# Replacements in a nanobody against a YhcH/YjgK/YiaL family protein

The target is a YhcH/YjgK/YiaL family protein from the Tenebrionibacter/Tenebrionicola group.

Target sequence: MIVGNILAPLHWLPVTVRQAIERFKVNKIRERPGGRYAIDGDRLFVLISDDMTEPREARLAEYHMHYLEIHIVLDGREGIAFSCHPAGHAGNNWLVENDVVFIAEGQQEKILILEPDDFAIFWPGEVYKPLCAVDEPARLRKAIIKMWVK

Starting nanobody, numbered sequentially along the chain: QVQLVESGGGLVQPGGSLRLSCAASGSLSDDHLYGWYRQAPGKQRELVAHILGEDFIKYADSVKGRFTISRDNAKNTVYLQMNSLKPEDTAVYYCNEKDPLYLLRPGYRPENYNSWGQGTQVTVSS

Computed backbone of the complex, before any changes:
């Protein structure tokens, strides 16, 4: 897990991650309507959404098996709960088509508060709970850069 | 996009039981999260219970051991069995359906991922 801001120096990020963020910025994807935008087919793409945050207890915790995700707040504020502990056993697993495992919750969850241009990066196997309300449920515009990782 | 209709609320004495029903306008999805929420006067809406598929279930601590969420796919209905009711369980109870993966689906629009019923009143008083 890495947390930062897309307007700050990014030379310290892994090269492929930095390049993904640079491609997102150069192609002006942040200004596009909600949808899916390929940068390199299914290996690298961006999801743009306009959504509502929800109380943390109403959110599911999740992790991915194959995709790294870069969560970027574009407008509003997002709480993301996360766990530094390994994911437990997955229950009934329907993830293959969607590359997501839902779990009850992460052990000893901590919370990030992201503001516009802040990002959080989650590698495969890292447990997190996105779209949490900071205070009250509120509107949120965000991007998720999805990058396939072997 | 699914329409939800709650029923089964009413007035009950402390220690009593009620069963809430949530009828969906179409087939229940194994990929969607179905839940019951409640809102007491002057309080925020809070999760009571939710179910994903048939076996991924979460309860609020305040109702654990007293309430049971279940689903009947043949009847397109989600249930909340409420036992050992207390005055603090008095609230409007809402049924909810969510697509927890709306952000991951190509071409999916967020406005269709969250549906609410109109609510049913539960009053627990002597």
């Amino acid at each position: 897990m890495i947390v930062g801001n897309i307007l700050a120096p990014l030379h310290w990020l892994p090269v492929t991650v930095r390049q993904a963020i640079e491609r997102f910025k150069v192609n002006k994807i942040r200004e596009r309507p909600g949808g899916r935008y390929a940068i390199d087919g299914d290996r690298l793409f961006v999801l743009i959404s306009d959504d509502m945050t929800e109380p943390r207890e109403a959110r599911l915790a999740e992790y991915h098996m194959h995709y790294l995700e870069i969560h970027i707040v574009l407008d509003g504020r997002e709480g993301i709960a996360f766990s530094c502990h390994p994911a437990g056993h997955a229950g009934n697993n329907w993830l293959v088509e969607n590359d997501v495992v839902f779990i009850a919750e992460g052990q000893q969850e901590k919370i990030l508060i992201l503001e516009p241009d802040d990002f959080a990066i989650f590698w495969p196997g890292e447990v997190y709970k996105p779209l949490c309300a900071v205070d009250e449920p509120a509107r949120l515009r965000k991007a998720i850069i999805k990058m396939w990782v072997k | 996009q699914v329409q939800l209709v709650e029923s089964g609320g009413g007035l009950v004495q402390p220690g009593g039981s009620l069963r809430l029903s949530c009828a969906a306008s179409g087939s229940l999805s194994d990929d969607h999260l179905y839940g019951w929420y409640r809102q007491a006067p002057g309080k925020q809406r809070e999760l009571v219970a939710h179910i994903l598929g048939e076996d991924f279930i979460k309860y609020a601590d305040s109702v654990k051991g007293r309430f049971t969420i279940s689903r009947d796919n043949a009847k397109n209905t989600v249930y909340l069995q409420m036992n050992s009711l207390k005055p603090e369980d008095t609230a409007v109870y809402y049924c909810n359906e969510k697509d927890p993966l709306y952000l991951l689906r190509p071409g999916y629009r967020p406005e269709n991922y969250n549906s609410w019923g109109q609510g049913t009143q539960v009053t627990v008083s002597s």

Every structure and binding outcome here is computed, and none has been measured.

## The CDR3 and CDR2 contacts

Round 1. The Y102L+P110D variant is predicted to keep the affinity of its parent, the best design so far. Binder Tyr102 rests against target Asp51 and Leu131, and binder Pro110 grazes target Asp50. Neither replacement finds a steady partner, which suggests that these CDR3 contacts contribute little in this setting. The starting design remains the parent.

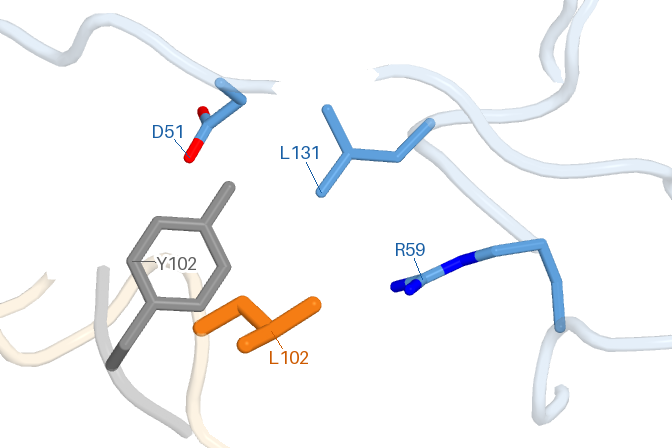
Y102L is shown with the old side chain gray, the new one orange, and target Asp51, Arg59 and Leu131 blue. The close-ups each come from a single predicted structure, whose polar contacts are dashed; the description keeps to bonds found in a majority of the models.

Round 2. For F56W+R109G, predicted affinity is about level. In CDR2, tryptophan retains phenylalanine's contacts with target Leu60, Ile103 and Ala104 and also reaches Asn93, with no evident benefit. Binder Arg109 has no steady partner, and glycine only brushes target Asp50. Neither replacement is kept.

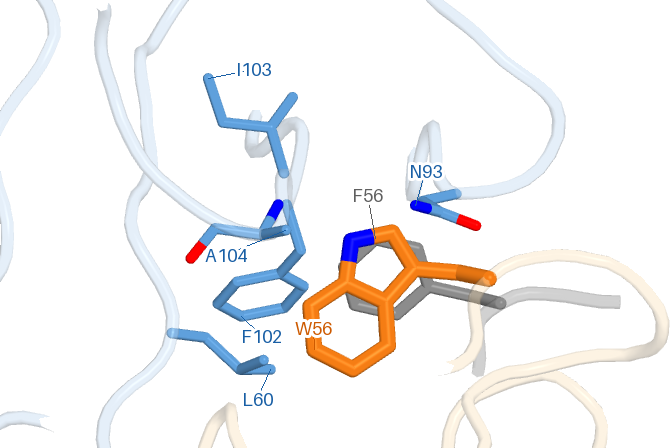
F56W is shown with target Leu60, Asn93, Phe102, Ile103 and Ala104.

Round 3. When L101Y enters the binder, modelled affinity holds. Like leucine, tyrosine lies against target Asn98, Val100 and Phe102, and it adds Leu95. The pose shifts, however, and binder Tyr102 leaves target Asp51 and Leu131, so gains and losses may cancel. The parent is unchanged.

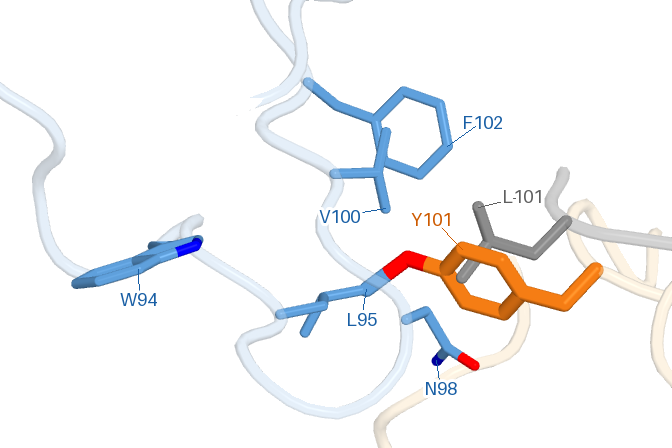
L101Y is shown with target Leu95, Asn98, Val100 and Phe102.

## CDR3 along the target's strands

Round 4. Computed binding after S29N+D55T+L104E moves upward relative to the parent. Binder Leu104 touches target Val100, whereas Glu104 forms a salt bridge with target Lys146, despite the like charge of target Glu69 nearby. Binder Asn29 and Thr55 make no steady contacts, so the bridge is the likeliest cause, although it is not tested alone. All three replacements are carried forward.

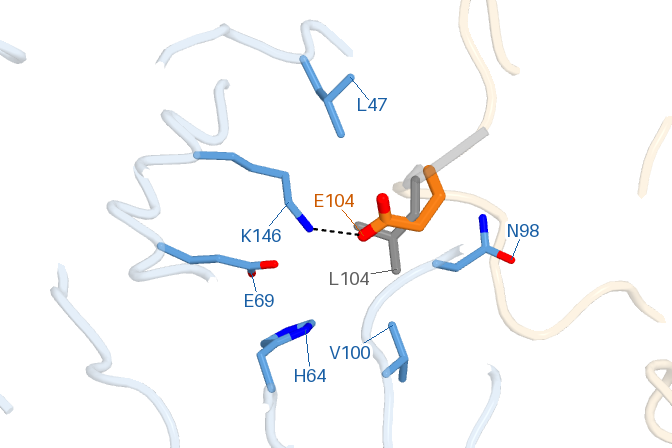
L104E is shown with target Glu69, Val100 and Lys146.

Round 5. H50Y+F56W+E104Y against the parent is a predicted tie. Binder Tyr104 gives up the salt bridge but hydrogen-bonds to target Glu62, His64, Glu69 and Tyr128 and lies against Leu47, Val100 and Ile144. Binder Tyr50 settles onto target Leu60, and binder Trp56 extends to target Leu60, Asn92 and Trp94. These additions may offset the lost charge pair. The parent stays.

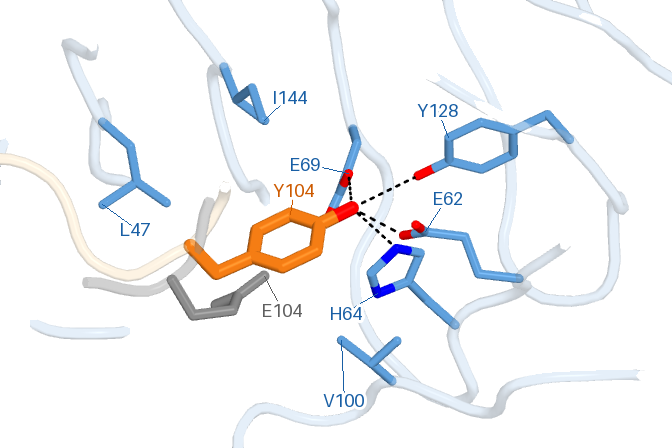
E104Y is shown with target Leu47, Glu62, His64, Glu69 and Tyr128.

Round 6. The L103R variant gains predicted affinity. Leucine sits against target Pro130, Leu131 and Ile144, while arginine keeps Ile144, adds Ser49 and forms a salt bridge with Asp51. Its long aliphatic stem and charged tip plausibly suit a hydrophobic patch bordered by an acid. Binder Tyr102 also gains a hydrogen bond to target Asp51. This variant becomes the parent.

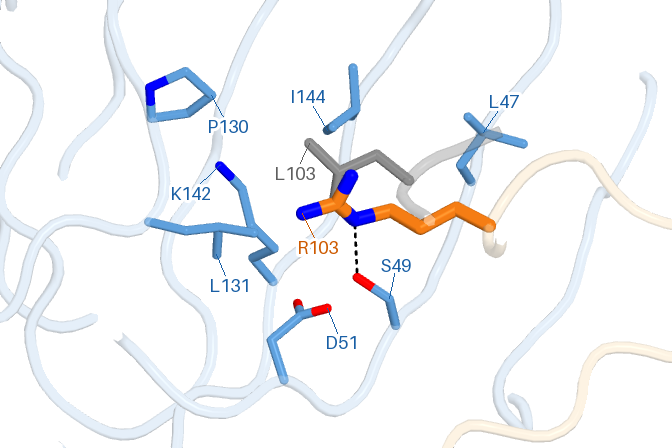
L103R is shown with target Ser49, Asp51, Leu131 and Ile144.

Round 7. For Y108D, predicted affinity is down. Binder Tyr108 covers target Gly34, Gly35 and Ser49 and hydrogen-bonds to the Asp50 backbone. The short, charged aspartate keeps none of this, and binder Tyr113 also loses target Glu54 and Arg59. Lost packing and an added negative charge near an acidic surface may both contribute. The replacement is discarded.

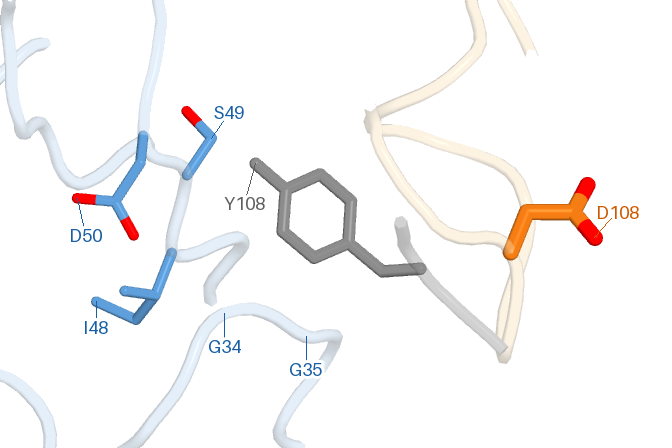
Y108D is shown with target Gly34, Gly35, Ser49 and Asp50.

## CDR1 and the CDR3 residues around target Asp51

Round 8. With L33V+Y102A in the binder, expected affinity falls. In CDR1, valine scarcely reaches target Leu60, which leucine meets fully. In CDR3, alanine cannot make tyrosine's hydrogen bond to target Asp51. Either truncation could account for the decline, and neither is retained.

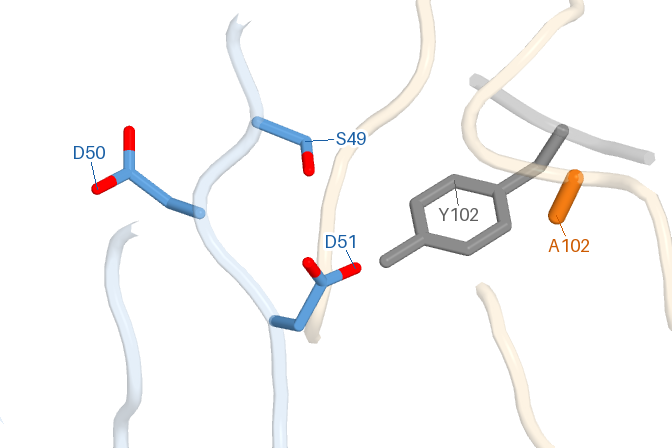
Y102A is shown with target Ser49, Asp50 and Asp51.

Round 9. Modelled binding after Y102H+R103N+Y108T moves neither up nor down. Binder His102 still hydrogen-bonds to target Asp51, but in the binder Asn103 loses the salt bridge and Thr108 has no steady contact. Elsewhere, binder Leu52, Leu101 and Tyr113 pick up target Asn93, Leu95 and the Asp50 backbone, respectively. The contacts do not fully explain why the losses are tolerated. The parent stands.

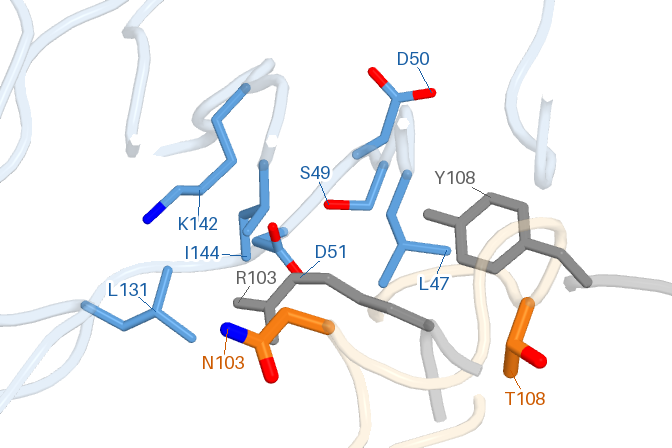
R103N+Y108T is shown with target Leu47, Ser49, Asp50, Asp51 and Ile144.

Round 10. Comparing R103F+E104L+N112D with the parent, the predicted advantage goes to the parent. The salt bridges to target Asp51 and Lys146 disappear. Binder Phe103 instead leans on target Leu131, binder Leu104 only skims target Leu47 and Ile144, and binder position 112 remains without a steady partner. The hydrophobic pair seems a poor exchange for the charges, though no replacement is isolated. None is kept.

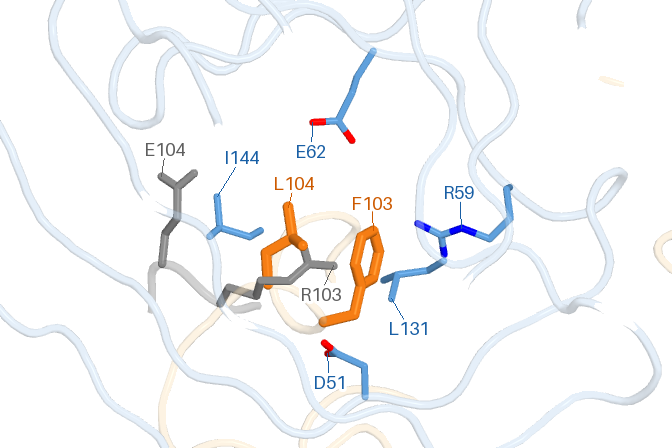
R103F+E104L is shown with target Asp51, Leu131 and Ile144, with the old binder laid onto the new pose.

## The surface around target Phe102 and Leu60

Round 11. The L52V+P100F+L101I variant loses a great deal of predicted affinity. Binder positions 52 and 100 still touch target Phe102, but binder Ile101 slips off that ring and retains only target Asn98. Binder Tyr113 also loses target Glu54. These modest changes hardly explain so large a drop; removing proline and adding β-branched residues may disturb loop shape. The variant is set aside.

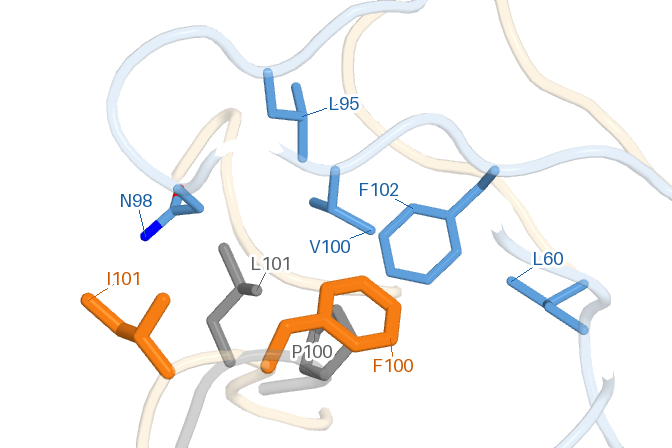
P100F+L101I is shown with target Asn98, Val100 and Phe102.

Round 12. For L33W, predicted affinity is sharply down. Tryptophan contacts target Leu60 as leucine does, and the contact lost elsewhere, between binder Tyr113 and target Glu54, offers little explanation. The bulky indole may simply fit this space badly. The binder keeps Leu33.

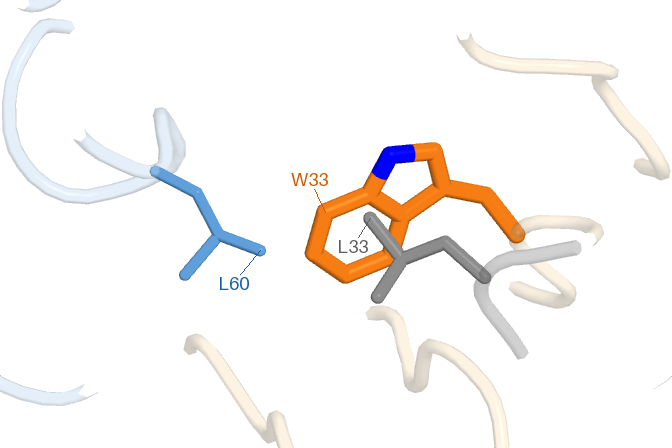
L33W is shown with target Leu60.

## CDR3 around target Asp50 and Asp51

Round 13. When L52M+Y113R enters the binder, computed affinity rises. Binder Tyr113 hydrogen-bonds to target Glu54 and Arg59, whereas arginine bonds to the target Asp50 backbone and lies against Asp51, where positive charge is plausibly welcome. Binder Met52 preserves the contact with target Phe102, and binder Phe56 gains target Asn92 and Asn93. Credit cannot be divided between the replacements, and both pass into the new parent.

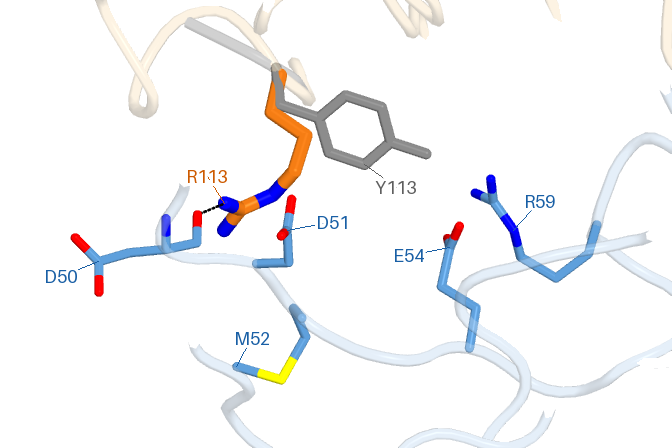
Y113R is shown with target Asp50, Asp51, Glu54 and Arg59.

Round 14. Predicted binding after Y108F+R113Y moves downward. Lacking the hydroxyl, binder Phe108 loses the bond to the target Asp50 backbone, and its ring leaves target Gly34, Gly35 and Ser49. Binder Tyr113 returns to target Glu54 and Arg59, giving up Asp50 and Asp51. The hydroxyl may hold the ring in place, but the reversion could equally cause the decline. The parent is retained.

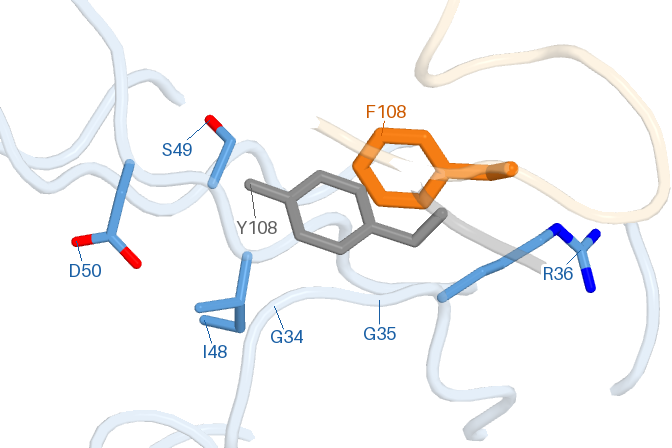
Y108F is shown with target Gly34, Gly35, Ser49 and Asp50.

Round 15. Between Y102R and the parent, the modelled advantage lies with the parent. Tyrosine hydrogen-bonds to target Asp51 and the Asp50 backbone. Arginine makes a salt bridge to target Asp51, but the pose shifts and binder Arg103 loses its own bridge and its contact with target Ser49. The adjacent arginines appear to compete for the same carboxylate. The binder keeps Tyr102.

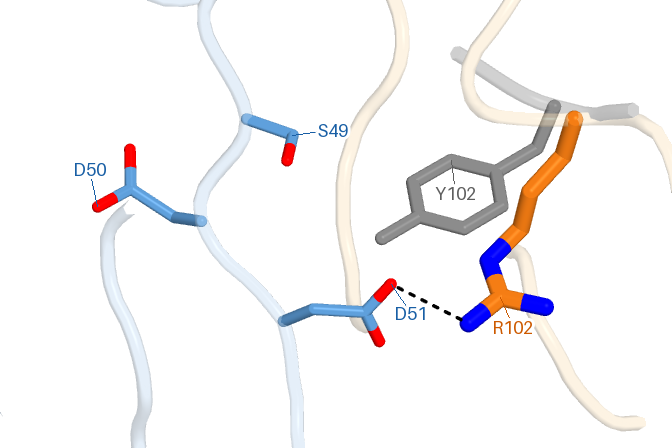
Y102R is shown with target Ser49, Asp50 and Asp51.

## CDR1 at target Leu60

Round 16. The L33K variant suffers a large loss of predicted affinity. Lysine maintains leucine's contact with target Leu60 and adds a hydrogen bond to the target Ala58 backbone. That bond probably cannot repay the cost of drawing a charged group out of water beside a hydrophobic residue. The parent is unchanged.

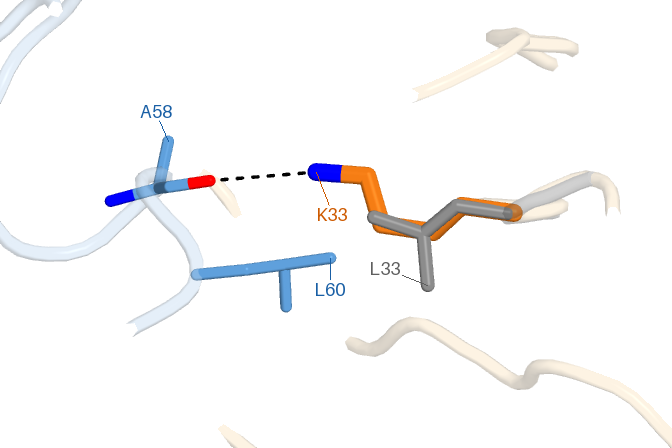
L33K is shown with target Ala58 and Leu60.

## The whole interface

The best design carries S29N+L52M+D55T+L103R+L104E+Y113R. It is predicted to bind far better than the starting nanobody, and its interface is modelled with confidence.

Final sequence: QVQLVESGGGLVQPGGSLRLSCAASGSLNDDHLYGWYRQAPGKQRELVAHIMGETFIKYADSVKGRFTISRDNAKNTVYLQMNSLKPEDTAVYYCNEKDPLYRERPGYRPENRNSWGQGTQVTVSS

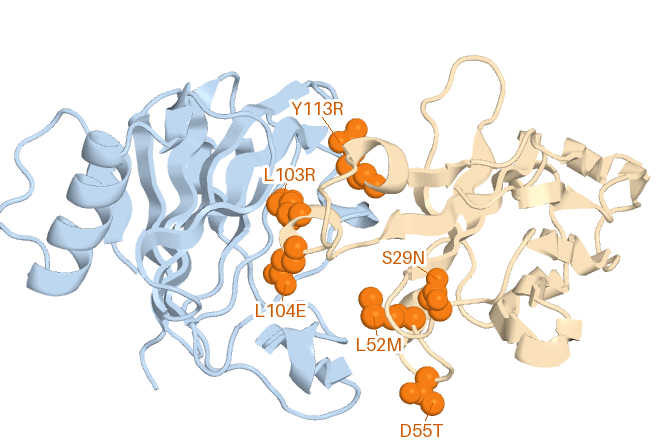
The final complex is shown with the target pale blue, the binder pale orange and the side chains that differ from the start as orange spheres.

The predictions favor a CDR3 that complements the charges on the target's strands: binder Arg103 for target Asp51, binder Glu104 for target Lys146, and binder Arg113 beside target Asp50 and Asp51. Only Arg103 shows its benefit as a single replacement. Polar alternatives, asparagine at 103 or tyrosine at 104, break even in combinations. Binder Tyr102 and Tyr108 supply hydrogen bonds to the same region, although neither is indispensable in every setting.

On the hydrophobic surface, the predictions favor leucine at binder position 33 against target Leu60, with binder Met52, Pro100 and Leu101 around target Phe102 and Asn98. An aromatic ring suits binder position 56, where tryptophan shows no advantage over phenylalanine.

The predictions argue most strongly against tryptophan or lysine at binder position 33 and against L52V+P100F+L101I. They also disfavor aspartate at 108, arginine at 102 beside Arg103, and a variant with hydrophobic residues at both 103 and 104.